User: What surface does this minibinder cover on its target, the eukaryotic AP complex subunit sigma?

Target: MIHFILLQNRVGKTRLAKFYIPVDDAGQAQIKRQVHVIVNTRDTRATNFVSYESIKLVYRRYAGLFFILGIDQEDNDLMYVELIHLLVEVLDMFFKDVCELDLIFNFHKVFMIIDEMIMGGEIQEVSRPVILNRLQELEISSK

Starting binder: QTMLEQLVEVLEDLDEEEMEAFLDRLMEAIEKNGIKYSPEKFKEIYNSPDKHEEFAELYMKVRVEILKAQQ

Co-folded model of the target and the binder:
């Protein structure tokens, strides 16, 4: 199960957050702060997964942001690495030479694509063509 | 937490340069899509103590108006 997804910049500002488990505002703020410290202090040669309390973090850097999943300890790390890779690839196809601001201004698109891929903390969609069609429909609808 | 509520938090974390760039893009989207909007309203919101909530609401309204224009 996915506990949360976070998109954070290098200075610790959260640009998107979704929590799939009940966490109060204080707990969410603590997670955001602690996760920022963990991912930003790791060597760039380290693996893209690390233990955090009772869960695991799986992450990747893209467009000046860290894309971070908090998942159950027993979950397959590689499956969730591939999920982040897929999300990044989908965004990269639409936002050539993307910067952090492009993702912020298109917040509704990023938010909705994550909802296509993840529902209730479970992976819902992993078909690249299906996700790309959804993103193209959102782009046309959002003009 | 709703998309609107989260966008408010994101806008609250923008620095001045990032906020200006966000607002420039929002104004461009309004103009490009022929949405009727008063420039005086932009200035009023920017000077408001609730500017982040009001700009997030404006962003969502602009998105809705763009969708309506496509129907």
């Amino acid at each position: 199960m996915i506990h949360f997804i976070l998109l954070q910049n290098r200075v610790g500002k959260t640009r998107l957050a979704k929590f799939y488990i009940p966490v109060d505002d204080a707990g969410q703020a603590q997670i955001k702060r602690q996760v920022h410290v963990i991912v930003n202090t790791r060597d760039t040669r380290a693996t893209n997964f690390v233990s955090y309390e009772s869960i695991k973090l799986v992450y990747r850097r893209y467009a000046g942001l860290f894309f971070i999943l908090g998942i159950d300890q027993e979950d397959n790390d590689l499956m969730y690495v591939e999920l982040i890779h897929l999300l990044v690839e989908v965004l990269d196809m639409f936002f050539k030479d993307v910067c952090e601001l492009d993702l912020i201004f298109n917040f509704h698109k990023v938010f909705m694509i994550i909802d296509e891929m993840i529902m209730g903390g479970e992976i819902q969609e992993v078909s690249r063509p299906v996700i790309l069609n959804r993103l193209q429909e959102l782009e046309i609808s959002s003009k | 937490q709703t998309m609107l509520e989260q966008l408010v938090e994101v806008l609250e974390d923008l620095d001045e340069e990032e906020m200006e760039a966000f607002l420039d893009r929002l104004m461009e989207a309004i103009e490009k899509n022929g949405i009727k909007y008063s420039p005086e309203k932009f200035k009023e919101i920017y000077n408001s103590p609730d500017k982040h909530e009001e700009f997030a609401e404006l962003y969502m309204k602009v998105r809705v108006e763009i969708l309506k224009a496509q129907q």

Model: It covers a largely hydrophobic helical patch formed by target L101, I104, F105, F107, H108 and F111. Beside this lie target strand residues R15, L16 and A17, and K13 in a loop. Binder helices 1, 2 and 4 make the contacts. All structures and outcomes here are computer predictions, not measurements. Each trial mutates the template, the leading binder at that point.

User: What does A29V+I66V do?

Model: Computed binding drops sharply. In the template, A29 in helix 2 grazes target F105, while I66 in helix 4 has no lasting target contact. The variant cannot be placed reliably, and neither valine can be singled out.

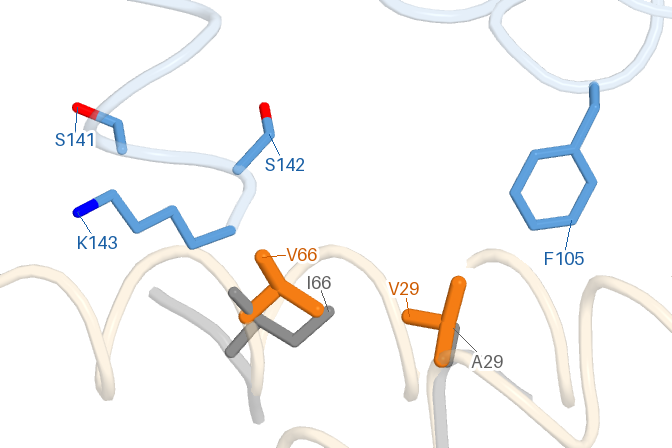
A29V+I66V laid onto the template's pose near target F105, with old side chains gray, new ones orange and target residues blue. The close-ups each come from a single predicted structure, whose polar contacts are dashed; the text counts only contacts that most of the models share.

User: And Y59N, in helix 4?

Model: The predicted effect is positive, so this becomes the template. Asparagine keeps the tyrosine's hydrogen bond to the target F105 backbone but gives up its ring packing and its bond to H108. Binder M60 now reaches target H108, and binder F22 reaches L101, suggesting that the smaller residue lets others settle closer.

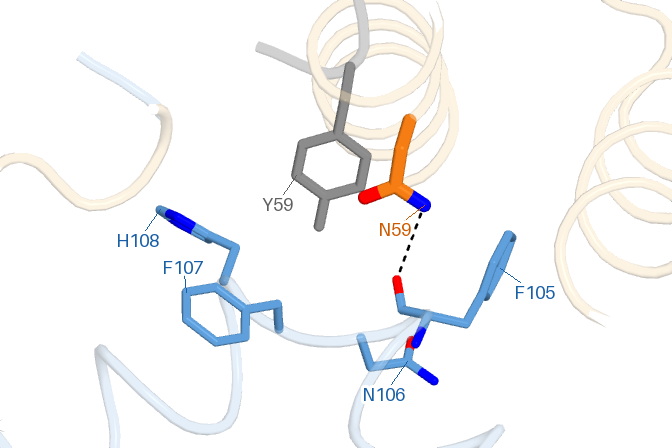
Y59N with target F105, N106, F107 and H108.

User: What about Q6N+D13T+A21K?

Model: That brings a large predicted loss, with no dependable pose. In helix 1, Q6 hydrogen-bonds to the target A17 backbone and D13 lies against target K13, while A21 in helix 2 brushes target L101. Asparagine may be too short to reach A17, but the mutations' effects cannot be separated.

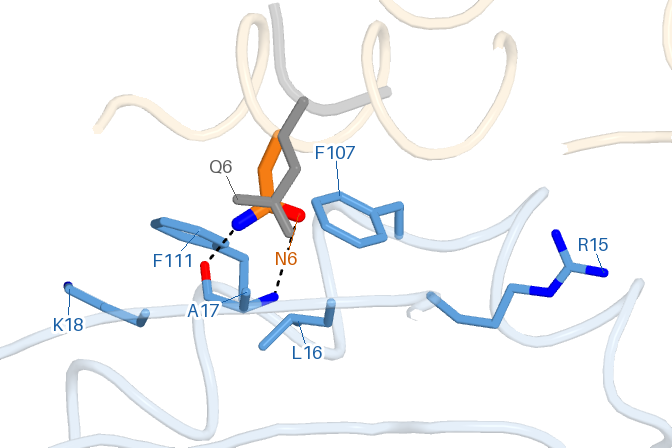
Q6N beside target L16, A17 and F107.

User: How does R25L+M60T fare?

Model: It is predicted to bind more weakly. In helix 2, leucine touches target L101 and F105 but cannot replace arginine's salt bridge to D102. In helix 4, threonine loses methionine's contact with target H108. Either could matter, and a new contact from binder Q71 to target K143 does not compensate.

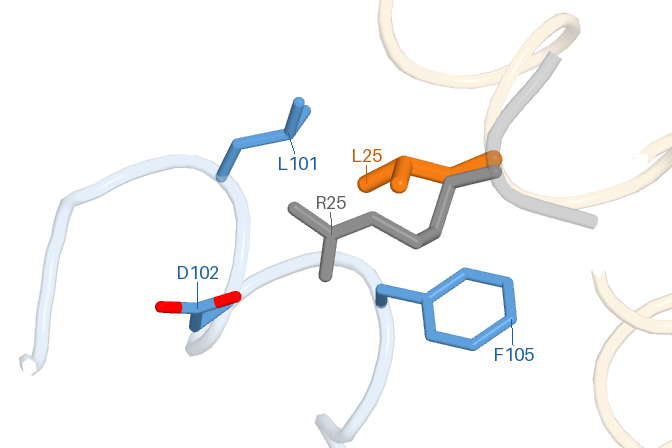
R25L with target L101, D102 and F105.

User: And A21L+F22A+Q71R?

Model: Computed binding falls steeply, and the pose is uncertain. F22 in helix 2 rests against target L101, I104 and F105, whereas A21 and the terminal Q71 only skim the target. Removing the ring plausibly leaves a hydrophobic gap, though F22A is not tested alone.

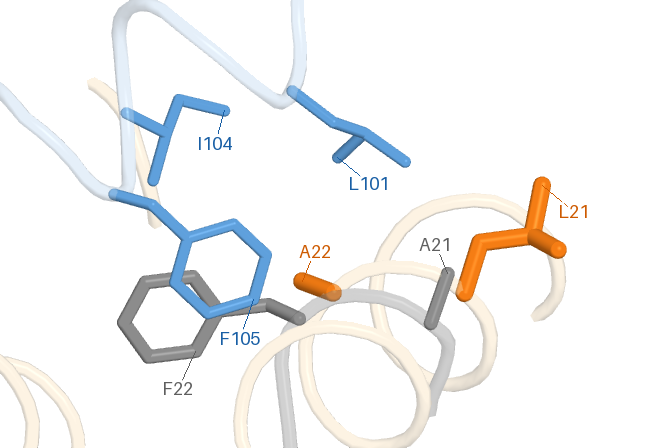
F22A and A21L near target L101, I104 and F105.

User: What happens with L14D+E18M+A29V?

Model: The predicted effect is strongly negative, with no trustworthy placement. Methionine cannot keep the salt bridges from binder E18, in helix 2, to target K13 and R15. The variant also puts a charge at loop residue L14 and alters A29, which touches target F105. Any of these could contribute.

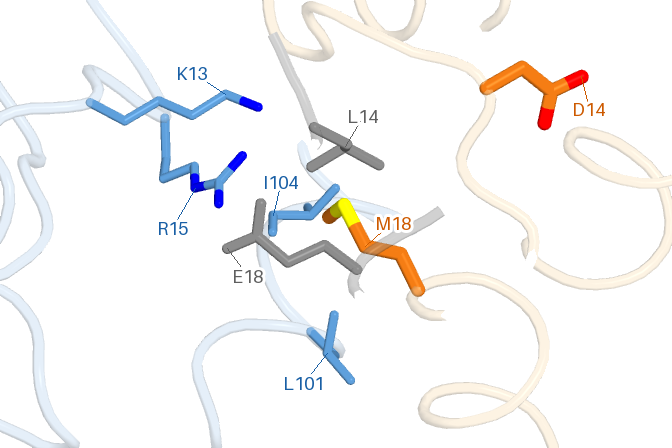
E18M and L14D near target K13, R15 and I104.

User: What does L14H do by itself?

Model: It is predicted to bind much more weakly, and its pose is unresolved. L14 only grazes target K13, R15 and I104, so direct contacts explain little. Perhaps a hydrophobic residue is needed to organize the loop between helices 1 and 2, which would also fit the L14D variant.

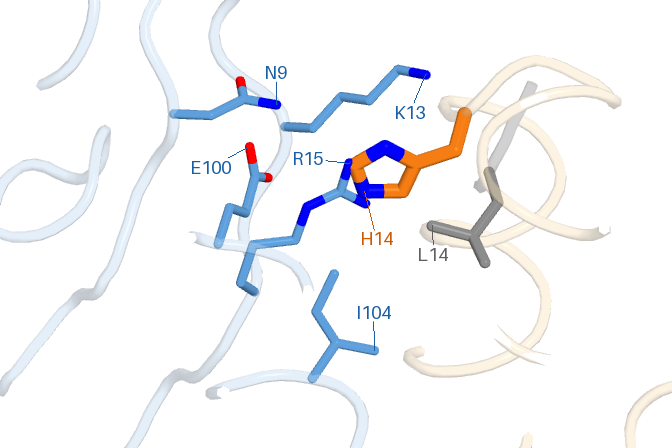
L14H laid onto the template's pose near target K13, R15 and I104.

User: And A21K alone?

Model: Computed binding goes down. Lysine, like alanine, only brushes target L101, and binder Q6 loses contact with target L16. A long, charged side chain may suit this hydrophobic edge poorly. The predicted loss is smaller than with Q6N+D13T+A21K, suggesting that Q6N, D13T or both add harm.

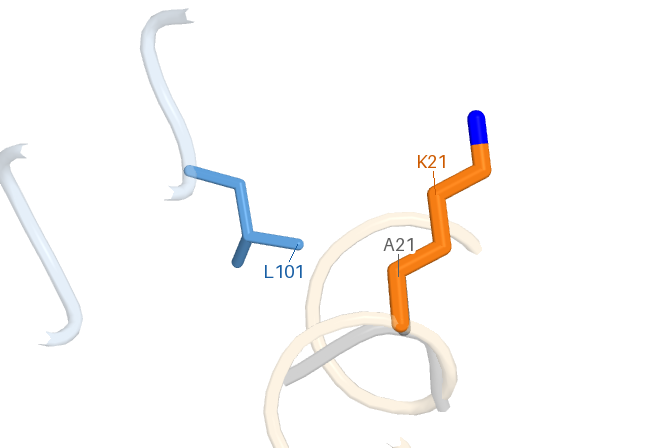
A21K beside target L101.

User: What about V10E, in helix 1?

Model: The predicted loss is large, and no reliable complex emerges. Valine sits against target R15 and I104. Glutamate might seem a partner for the arginine, but it probably brings a charge into a spot suited to hydrophobic packing.

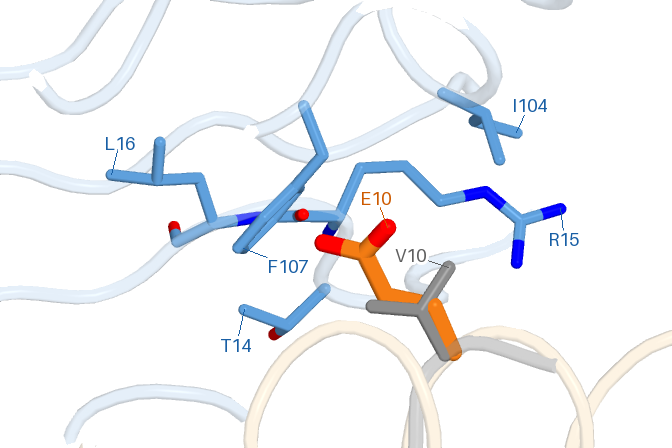
V10E laid onto the template's pose near target R15 and I104.

User: How does A29F+R63H fare?

Model: It gives a predicted gain and is carried forward. Phenylalanine offers target F105 a broader surface than alanine does. In helix 4, histidine gives up arginine's salt bridge to target E139 and hydrogen bond to H108, but ends the like-charge pairing with K109. It lies against target F105 and H108 and bonds to the F105 backbone. Either mutation could be responsible, and bulk alone seems an unlikely problem for A29V.

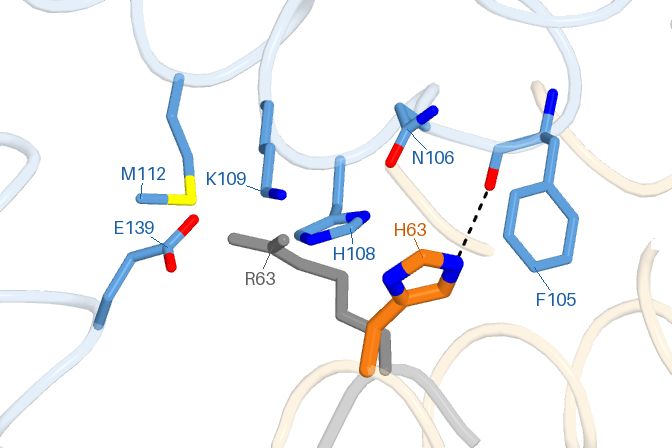
R63H with target F105, H108, K109 and E139.

User: And D15W+F22I+L26V?

Model: Computed binding goes far down, leaving no credible pose. Binder F22 and L26 both meet target F105, and smaller, beta-branched replacements may cover it poorly and weaken helix 2. Loop residue D15 only skims target K13, but the bulky tryptophan cannot be ruled out.

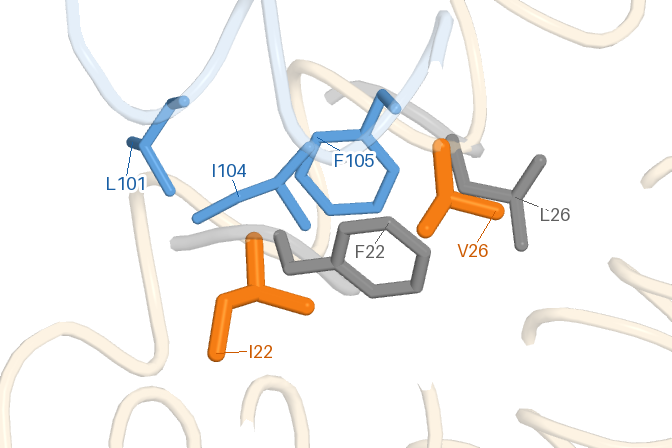
F22I and L26V near target L101, I104 and F105.

User: What does Q70N do?

Model: Predicted binding is essentially unchanged, so the template stays. Neither amide makes a lasting target contact from this end of helix 4.

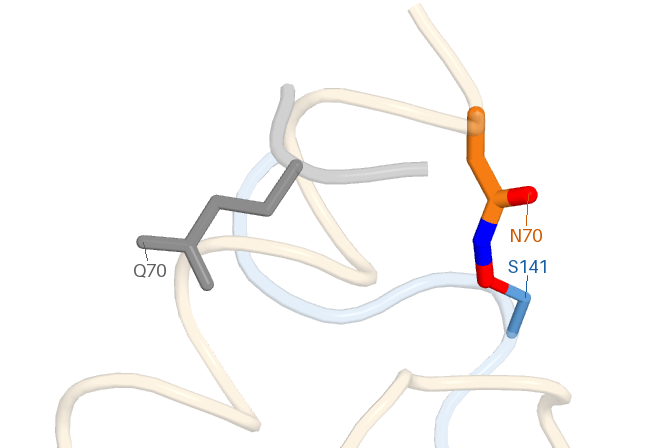
Q70N near target S141, with the old binder laid onto the new pose.

User: What about L7Y+Y46F?

Model: This pair is predicted to bind far more weakly. In helix 1, tyrosine keeps leucine's contact with target F107, but binder V10 loses touch with target I104. Position 46, in helix 3, has no persistent target contact with either ring. The cause is unclear from this trial.

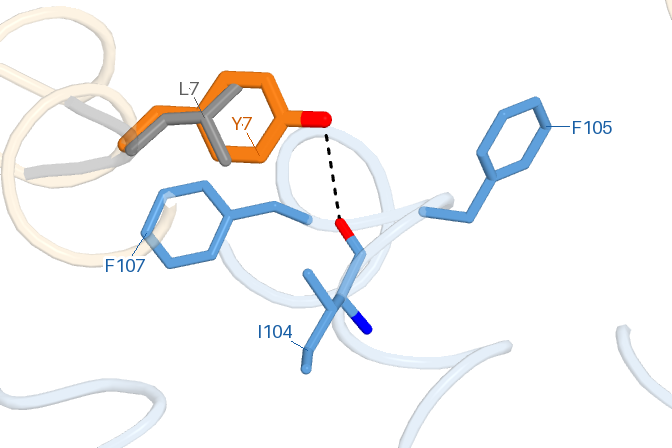
L7Y with target I104, F105 and F107.

User: And L7Y+V8I+L67E?

Model: Computed binding goes up, making this the template. Y7 still meets target F107, and its hydroxyl can now hydrogen-bond to the I104 backbone. In helix 4, E67 forms a salt bridge with target K109, where leucine made no lasting contact. Position 8 stays off the interface, and binder H63 gains a hydrogen bond to target N106. No mutation earns the credit alone.

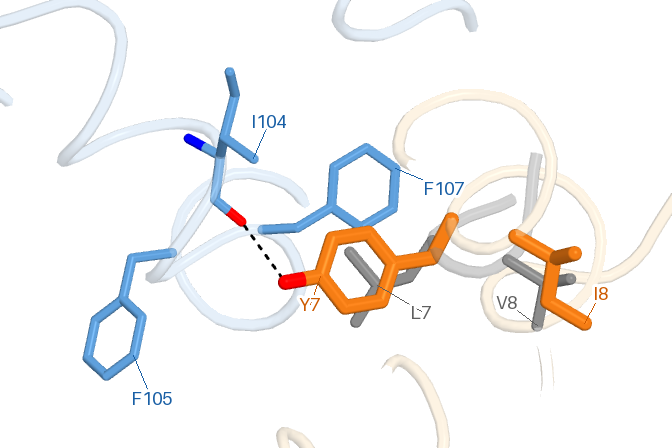
L7Y and V8I near target I104, F105 and F107.

User: What does Y46F do alone?

Model: It causes a large predicted loss. Neither ring engages the target, yet binder H63 loses its bond to target N106, while binder F22 gains contact with L101. The hydroxyl may support the binder's fold, though the contacts do not establish that. Y46F could therefore explain the L7Y+Y46F result too.

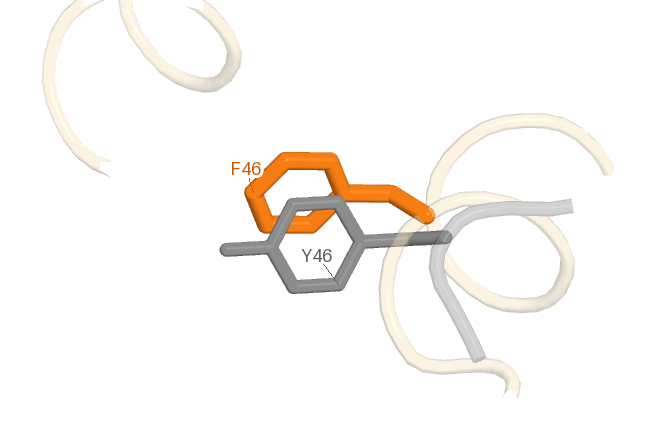
Y46F, with the old binder laid onto the new pose and no target residue close enough to draw.

User: How about F42L+Q70N?

Model: Computed binding holds about level, and neither mutation is kept. Position 42 in helix 3, like position 70, stays clear of the target before and after.

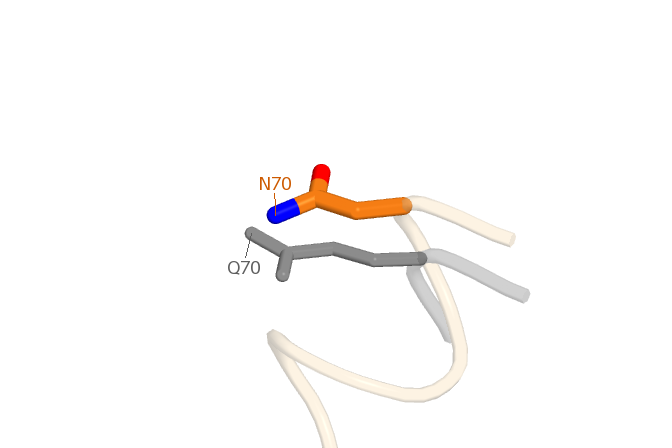
Q70N, with no target residue close enough to draw.

User: And H63F?

Model: The predicted effect is strongly negative. Phenylalanine keeps the packing against target F105 and H108 but cannot form histidine's hydrogen bond to N106. Binder Y7 also loses its bond to the target I104 backbone, although binder F22 gains contact with L101. This site seems to need a polar group as well as packing.

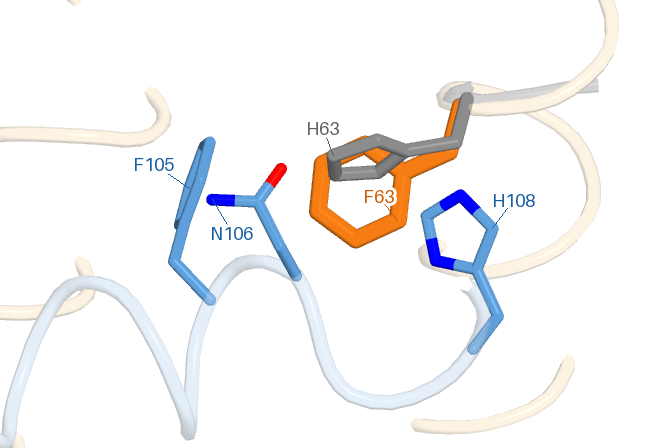
H63F with target F105, N106 and H108.

User: Which design comes out best overall?

Model: The one carrying L7Y+V8I+A29F+Y59N+R63H+L67E, which is predicted to bind far more tightly than the start, with a confidently modelled interface.

Final binder: QTMLEQYIEVLEDLDEEEMEAFLDRLMEFIEKNGIKYSPEKFKEIYNSPDKHEEFAELNMKVHVEIEKAQQ

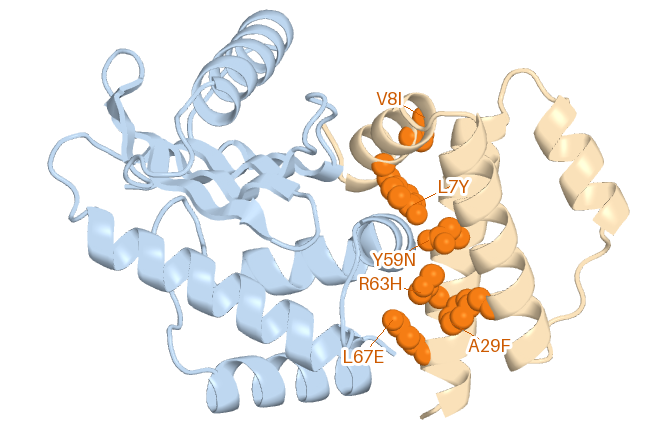
The final complex, with the target pale blue, the binder pale orange and side chains that differ from the start as orange spheres.

User: So what does this target want from a binder?

Model: The predictions favor hydrophobic cover for its exposed aromatic residues. Binder F22, L26 and F29 surround target F105, while binder M3, Q6 and Y7 meet target F107. A small hydrophobic residue suits binder position 10, against target R15.

Around that core, the favored design has hydrogen bonds from binder Q6 and Y7 to the backbone of target A17 and I104, and from binder H63 to target N106. Complementary charges line the rim: binder E18 with target K13 and R15, binder R25 with target D102, and binder E67 with target K109. Several of these positions change only in combination, so their individual worth is uncertain.

Single mutations favor asparagine over tyrosine at binder position 59. They argue against glutamate at 10, histidine at 14, lysine at 21, and phenylalanine at 63 or 46, even though 46 lies off the interface. Combined mutations also suggest avoiding smaller side chains at 22 and 26.